A tryptophan on a strand near the end of the chain marks the binding site on the target, a bacterial mannose-6-phosphate isomerase of the cupin superfamily. The site also takes in several loop prolines and a strand that mixes isoleucines with charged residues.

Target sequence: MKTTKTLFLLFTVIAIGFSACAQEDKRPLMGNSYGIINIEEYVTLLPKSHNGIIKDIRLLDREHAGVRIFRLYDEVPMHYHAKSDAYLYILNGKAEFYVADKGPVVAGRGDLLFWGKGTAHGNGKILEGPLDVLVFDAIARDPSDVIWVDPATQKKFLGN

Starting minibinder, 64 residues: MFDYADYYSRDEVRKIVENSRKNLEKYAKTFPDDKRAKYFLNILDDFENWTAEDVDDFIDFMQP

Predicted starting complex, target first:
């Protein structure tokens, strides 16, 4: 008789990986005030095709700031946010961007775009796909905080 | 795999939906050829029957 033990069974490790259990106030990656995130690992989760304009992954939401990545799949009409500033770093791709009275301006990997709340912005053609963007919002972006610009006003922003 | 239905509680999504109605109506009026906004307007009052996919697609549409 004997020693049988304990095979503790390495399987424990495996079973845990499937339960990313969401809770009421879950926010995604961290309850901590610090950490390290590999952005490119999250970029691999963005689908190659999508029937919408954008696919967005929220990495962190804090009271005063949010961090997200997104992929664009279509042109984005002019709009603004009433509550959030935005800072966009292009991770992959190249596209036409419109910001305030400027556009189209071609921006690609390595470019940083930014605008304050109330500033109209949008996207034209995706020139080299996929177009992947890292975004910092201040404050974190409320999904309902999108205000579409009238086409007549849009022409004024686009210099037509 | 990220899904907004796992990220936001159902009550949070309901509030986002309620707060988005006017902007969504404006979009659909401004861009009548983009049927995505009309689709969401047609199901907006049926929120309790939304699937996780409906939640994801809606919030993605509102993210630009």
């Amino acid at each position: 008789m004997k020693t049988t033990k304990t095979l503790f069974l390495l399987f424990t490790v495996i079973a845990i990986g499937f339960s990313a259990c969401a809770q009421e106030d879950k926010r995604p990656l961290m309850g901590n005030s610090y950490g390290i995130i590999n952005i490119e690992e999250y970029v691999t989760l963005l689908p190659k095709s999508h029937n919408g304009i954008i696919k967005d992954i929220r990495l962190l939401d804090r009271e005063h700031a949010g961090v997200r990545i997104f992929r664009l799949y279509d042109e984005v009409p002019m709009h603004y946010h009433a509550k959030s500033d935005a800072y966009l770093y292009i991770l992959n791709g190249k596209a036409e961007f419109y910001v305030a009275d400027k556009g189209p301006v071609v921006a690609g990997r390595g470019d940083l775009l930014f605008w304050g709340k109330g500033t109209a912005h949008g996207n034209g053609k995706i020139l080299e796909g996929p177009l992947d963007v890292l975004v910092f919002d201040a404050i974190a972006r409320d999904p309902s905080d999108v205000i579409w610009v009238d086409p007549a006003t849009q022409k004024k922003f686009l210099g037509n | 795999m990220f899904d907004y239905a796992d990220y936001y509680s159902r009550d949070e999504v309901r509030k986002i939906v309620e707060n988005s109605r006017k902007n969504l109506e404006k979009y659909a009026k401004t861009f009548p050829d983009d049927k995505r906004a009309k689709y969401f307007l047609n199901i907006l009052d049926d929120f309790e029957n939304w699937t996780a996919e409906d939640v994801d697609d809606f919030i993605d549409f509102m993210q630009p």

All structures and effects on binding described here are computed, and none has been measured in the laboratory.

In the starting model, the binder's N-terminal loop lies against target Arg27 and the strand around Asp56 and Arg58. Helix 1 follows the target from Pro143 past Trp148 to Pro151, and helix 2 reaches target Ile53. Helix 3 runs beside target Ile54 and Lys55, delivering the binder's last residue to Val76, His79 and Trp148 of the target. Each trial alters the template, meaning the best design so far, and is compared with it.

## Trial 1: F61I

With F61I in helix 3, the design is predicted to bind more weakly. Binder Phe61 rests against target Ile53, whereas isoleucine loses that contact and only grazes target Trp148. Both side chains are hydrophobic, so the reach or flat shape of the ring is probably what matters. The template keeps Phe61.

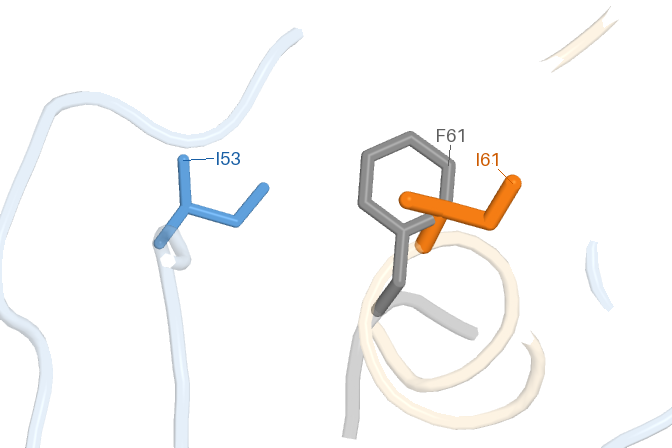
F61I beside target Ile53, with the old side chain in gray, the new one in orange and the target in blue. These views use one predicted model apiece and draw its polar contacts as dashes; some don't hold up in repeat predictions, and the text doesn't count them.

## Trial 2: Y7E

The loop change Y7E gives weaker predicted binding and is dropped. Binder Tyr7 lies against target Arg27 and Arg58, hydrogen-bonds to Asp61, and bonds to Arg27 through its own backbone. Glutamate makes only glancing contacts. An acid might seem suited to arginines, but it offers them no aromatic face and may be repelled by target Asp61.

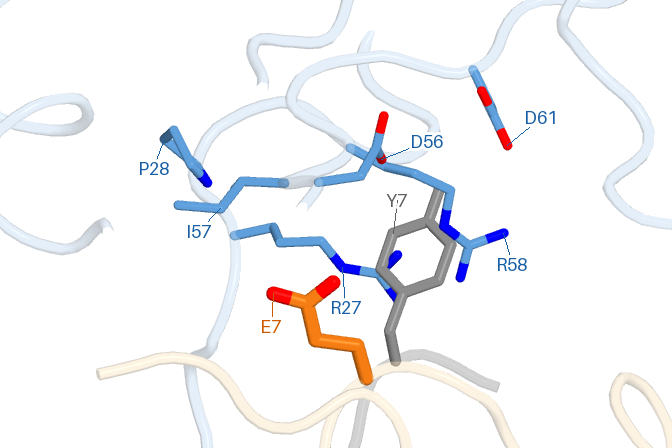
Y7E among target Arg27, Arg58 and Asp61.

## Trial 3: I16E

I16E, in helix 1, yields a design predicted to bind much more weakly. Binder Ile16 covers target Pro143, and with glutamate there the binder cannot be placed reliably. No new contacts can be read, although a charge against the nonpolar proline ring is a plausible cause. Ile16 stays.

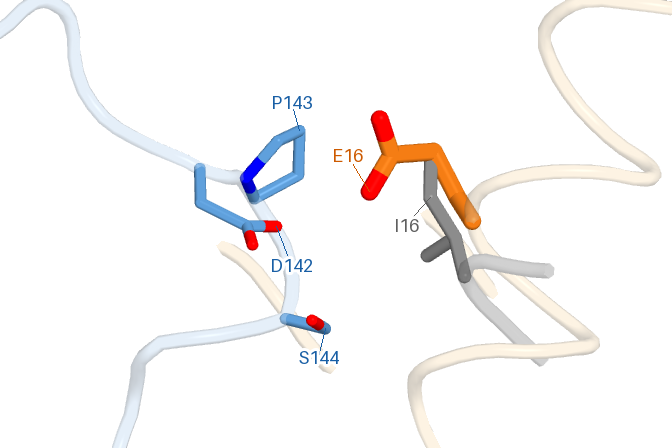
I16E near target Asp142, Pro143 and Ser144.

## Trial 4: Q63S

After Q63S at the end of helix 3, the binder is predicted to bind much more tightly. Gln63 touches target Ile54 and Asp56, with a side-chain hydrogen bond to Arg58 and a backbone one to Arg141. Serine stays against Asp56, and its backbone bonds to target Arg68 instead.

Binder Tyr8 now hydrogen-bonds to target Arg58 and binder Met62 meets target Pro143, while binder Pro64 loses its bond to target His79. The gain may come from this reseating of the binder's C-terminal end, including the link to Arg68. Ser63 enters the template.

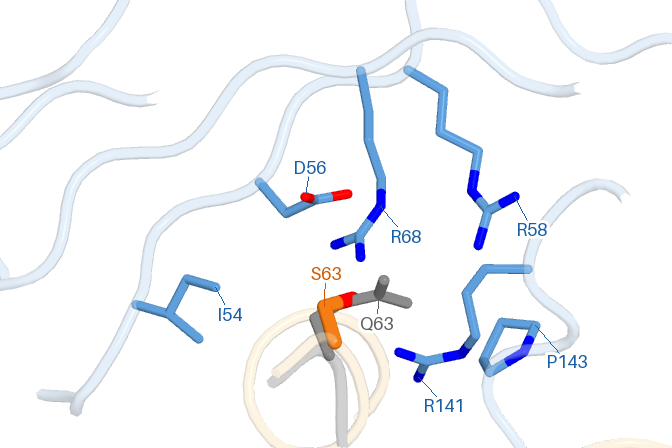
Q63S with target Asp56, Arg58, Arg68 and Arg141.

## Trial 5: M1R and D6K

Together, M1R and D6K weaken predicted binding. Binder position 1 makes no lasting contact in either form. Binder Asp6 only skims target Asp25 and Lys26, but lysine presses against target Arg27, bringing positive charges together. Repulsion is a reasonable explanation, though the changes are not tested separately. Neither is kept.

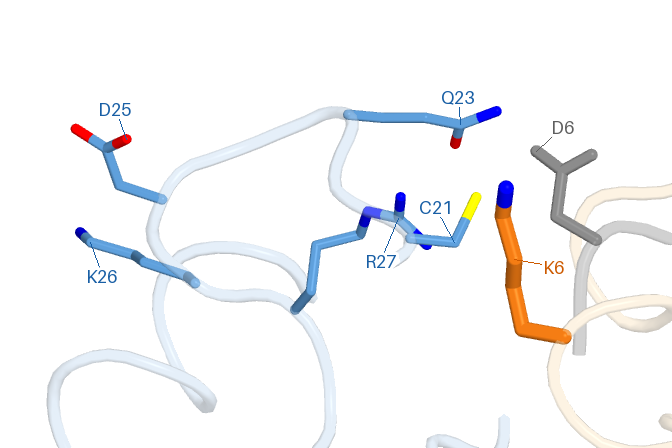
D6K near target Asp25, Lys26 and Arg27.

## Trial 6: D3E and I59V

The design carrying D3E and I59V is predicted to bind much more weakly and is set aside. Binder position 3, in the loop, has no stable partner before or after, and Val59 in helix 3 touches target Pro143 as Ile59 does. Valine may cover the proline less fully, but the contacts do not explain so large a loss or assign it to either change.

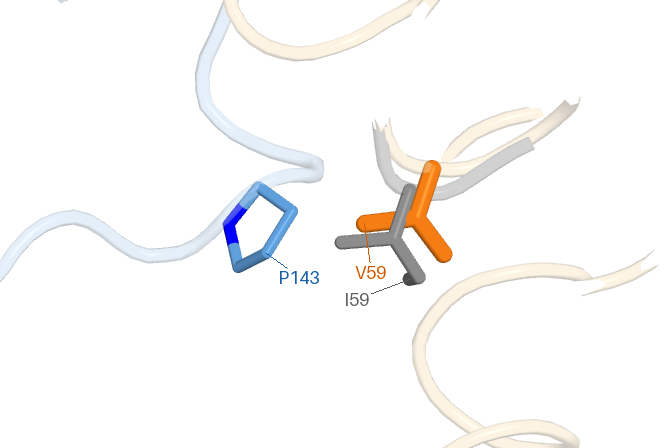
I59V against target Pro143.

## Trial 7: S63G

Predicted binding is much weaker with S63G. Glycine gives up serine's contact with target Asp56, and its backbone bonds to target Arg141 in place of Arg68. Binder Met62 also leaves target Pro143. The flexibility of glycine may loosen the helix end and undo the arrangement seen with serine, which remains in the template.

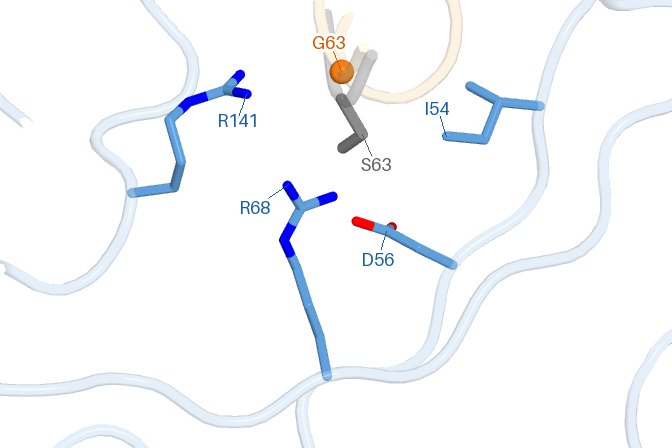
S63G with target Asp56, Arg68 and Arg141.

## Trial 8: M1K and T30F

With M1K and T30F, the design is predicted to bind more tightly. Binder Thr30 in helix 1 reaches only target Pro151, while phenylalanine spreads across Trp148, Val149, Asp150 and Pro151. Binder Lys26 loses its hydrogen bond to the backbone of target Trp148, and position 1 still has no consistent partner. An aromatic ring suits a surface of tryptophan and proline, but its effect is not isolated from that of Lys1. Both changes are carried forward.

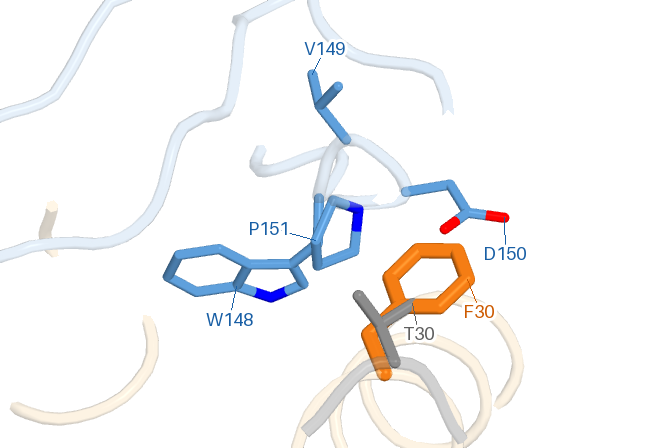
T30F along target Trp148, Val149, Asp150 and Pro151.

## Trial 9: D60S and P64F

Combining D60S with P64F makes predicted binding much weaker. Binder Asp60 in helix 3 forms a salt bridge with target Lys55, which serine trades for hydrogen bonds to the backbone of target Ile53 and Ile54. At the binder's terminus, phenylalanine adds contact with target Ile53 and Val146 but loses proline's backbone bond to His81. Binder Ile59 also parts from target Pro143. The missing charge, the added bulk or both could be responsible, and the template is unchanged.

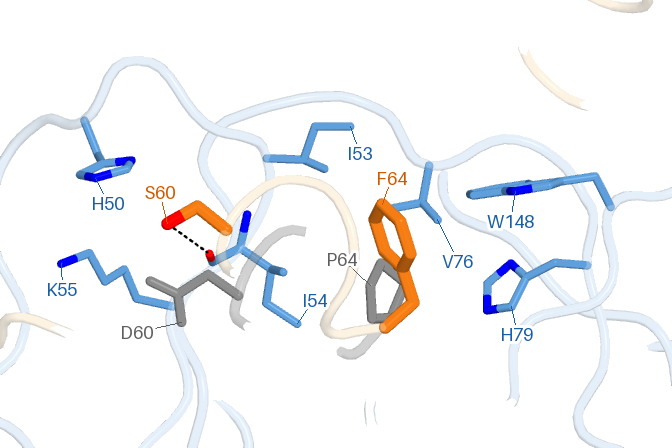
P64F and D60S with target Ile53, Ile54, Lys55, Val76, His79 and Trp148.

## Trial 10: Y8F and N23S

The pair Y8F and N23S produces a design predicted to bind more tightly. In the binder's loop, Phe8 exchanges tyrosine's hydrogen bond to target Arg58 for close contact with Arg58 and Pro143. In helix 1, Asn23 bonds to the backbone of target Ser144 and Val146. The shorter serine keeps the Val146 bond, settles against that residue and hydrogen-bonds to target Trp148. Either change could improve the fit, and both join the template.

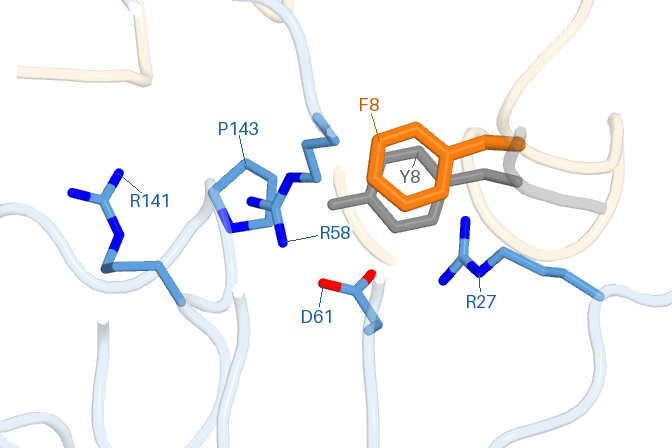
Y8F near target Arg58 and Pro143.

## Trial 11: I16A and D60K

With I16A and D60K, the binder is expected to bind much more weakly. Ala16 still touches target Pro143, though with less nonpolar surface to offer. Lys60 lies against target His50, abandoning aspartate's salt bridge to target Lys55 and its bond to the backbone of target Asp56. Charge reversal beside a lysine is plausibly costly, but the smaller residue at position 16 may contribute too. Both changes are discarded.

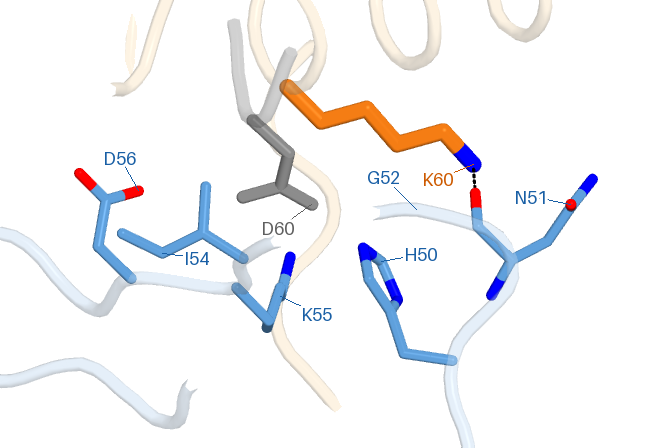
D60K near target His50, Lys55 and Asp56.

## Trial 12: Y4G and I16F

Y4G with I16F leads to much weaker predicted binding, so the template stands. Binder Tyr4 hydrogen-bonds to target Asp56 and leans on Asp56 and Arg58, and glycine holds neither. Phe16 contacts target Ser144 as well as Pro143. The binder moves on the target, and its Glu12 loses a salt bridge to target Arg27. A lost loop anchor or a bulkier helix face could each drive that movement.

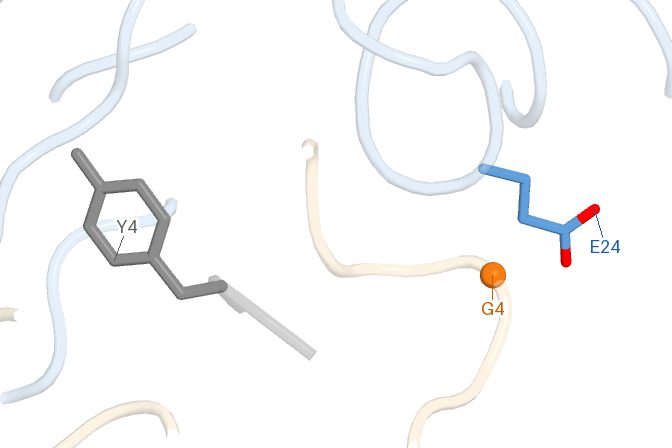
Y4G with target Glu24, the old binder overlaid on the new pose.

## Trial 13: M62R

The M62R variant is predicted to bind much more weakly and is not retained. Binder Met62 in helix 3 sits against target Pro143 and Val146, with its backbone bonded to Arg141. Arginine leaves the binder's placement too uncertain to interpret. This nonpolar patch probably cannot compensate for stripping water from a charged group.

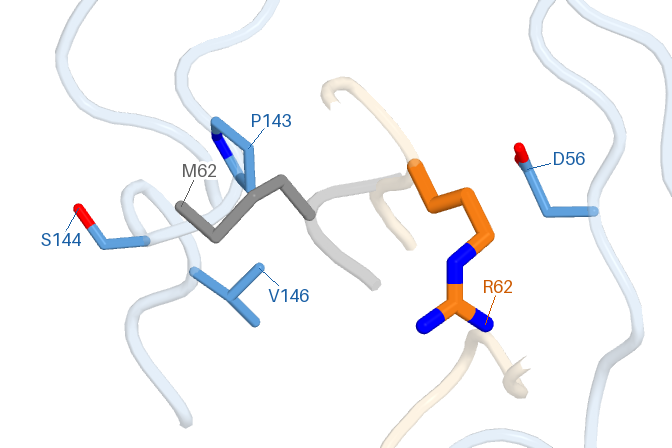
M62R near target Pro143, Ser144 and Val146.

## Trial 14: S63M

S63M leaves predicted binding about the same. Methionine preserves serine's contact with target Asp56 and backbone bond to Arg68, and also engages target Arg141 and Pro143. These additions may be offset as binder Phe8 leaves target Arg58. Small size is evidently not required here, and the Arg68 bond, absent with glutamine and glycine, may matter more. The template keeps serine.

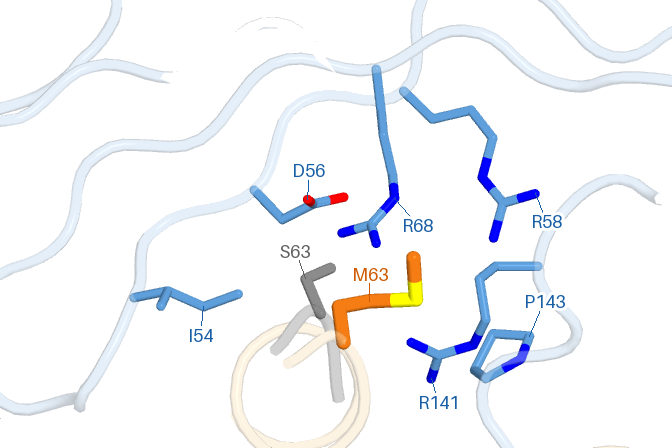
S63M with target Asp56, Arg68, Arg141 and Pro143.

## Trial 15: E12R and S20D

Much weaker binding is predicted for E12R with S20D, both in helix 1. Binder Glu12 pairs with target Arg27, whereas arginine pairs with target Asp61, and binder Tyr7 loses its hydrogen bonds to both. Asp20 makes fuller contact with target Ser144 than serine does. The new salt bridge may disrupt the network around Tyr7, although a cost from Asp20 cannot be excluded. Neither change is adopted.

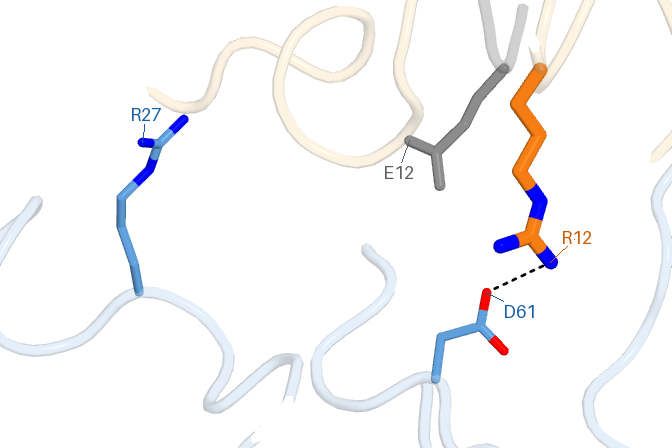
E12R with target Arg27 and Asp61.

## Trial 16: P64W

With P64W alone, the design is predicted to bind much more weakly. Binder Pro64 nests among target Ile54, Val76, His79 and Trp148, its backbone bonded to His81 and Arg141. Tryptophan also reaches target Ile53, Pro77 and Val146, but the His81 bond disappears, and binder Ser23 and Met62 no longer press against Val146. The large ring seems to gain surface at the expense of fit, as phenylalanine may also do. Proline stays.

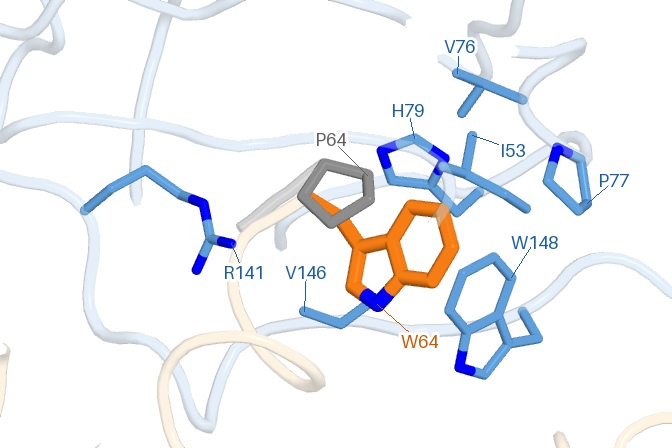
P64W among target Val76, His79, Val146 and Trp148.

## Trial 17: Y27F

The Y27F design is predicted to bind about as tightly as the template. Either ring at this helix 1 position lies against target Trp148, which suggests that the hydroxyl adds little. Tyr27 is retained.

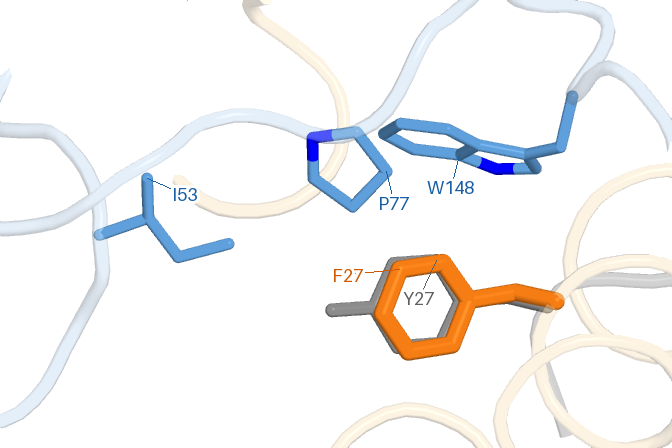
Y27F near target Ile53, Pro77 and Trp148.

## Trial 18: R36L and S63W

R36L and S63W together give much weaker predicted binding. Binder Arg36 in helix 2 rests on target Ile53, while leucine merely brushes Asn51. Trp63 contacts target Asp56, Arg58, Arg68 and Arg141 but lacks serine's backbone bond to Arg68. The binder changes position, and its Tyr7 loses the bonds to target Arg27 and Asp61. Crowding by tryptophan or loss of the helix 2 contact could explain this, and neither change is kept.

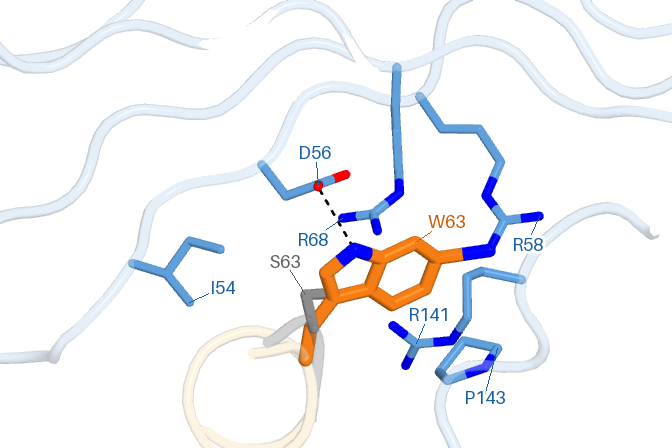
S63W with target Asp56, Arg58, Arg68 and Arg141.

## The final design and what the target favors

The best design is the template from trial 10, which carries M1K, Y8F, N23S, T30F and Q63S. It is predicted to bind much more tightly than the starting design, and its interface is modelled with confidence.

Final sequence: KFDYADYFSRDEVRKIVENSRKSLEKYAKFFPDDKRAKYFLNILDDFENWTAEDVDDFIDFMSP

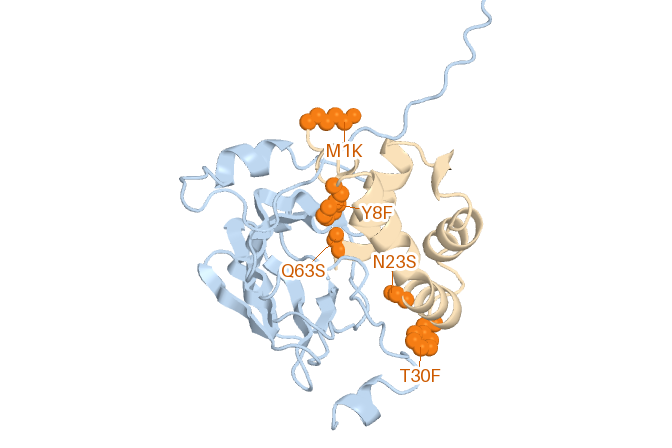
The final complex, with the target in pale blue, the binder in pale orange and side chains that differ from the start as orange spheres.

The predictions favor nonpolar cover for target Pro143, supplied by binder Phe8, Ile16, Ile59 and Met62. Around target Trp148 they favor aromatic rings, with tyrosine or phenylalanine at binder position 27 and phenylalanine at 30, alongside a small hydrogen-bonding residue at 23. The support for Phe8, Ser23 and Phe30 comes only from paired changes. At binder position 61, phenylalanine is preferred to isoleucine.

On the charged part of the site, the favored designs keep binder Tyr4 and Tyr7 against target Arg58, and acids at binder positions 12 and 60 opposite target Arg27 and Lys55. At the binder's C-terminal end, they have serine or methionine at 63, with the backbone bonded to target Arg68, followed by a compact proline.

The predictions disfavor glutamate at binder positions 7 and 16, arginine at 62, glutamine or glycine at 63, and tryptophan at 64. Paired changes also caution against a positive charge near target Arg27 or Lys55. Added bulk is favored only where it extends contact while leaving the binder's loop and C-terminal end seated.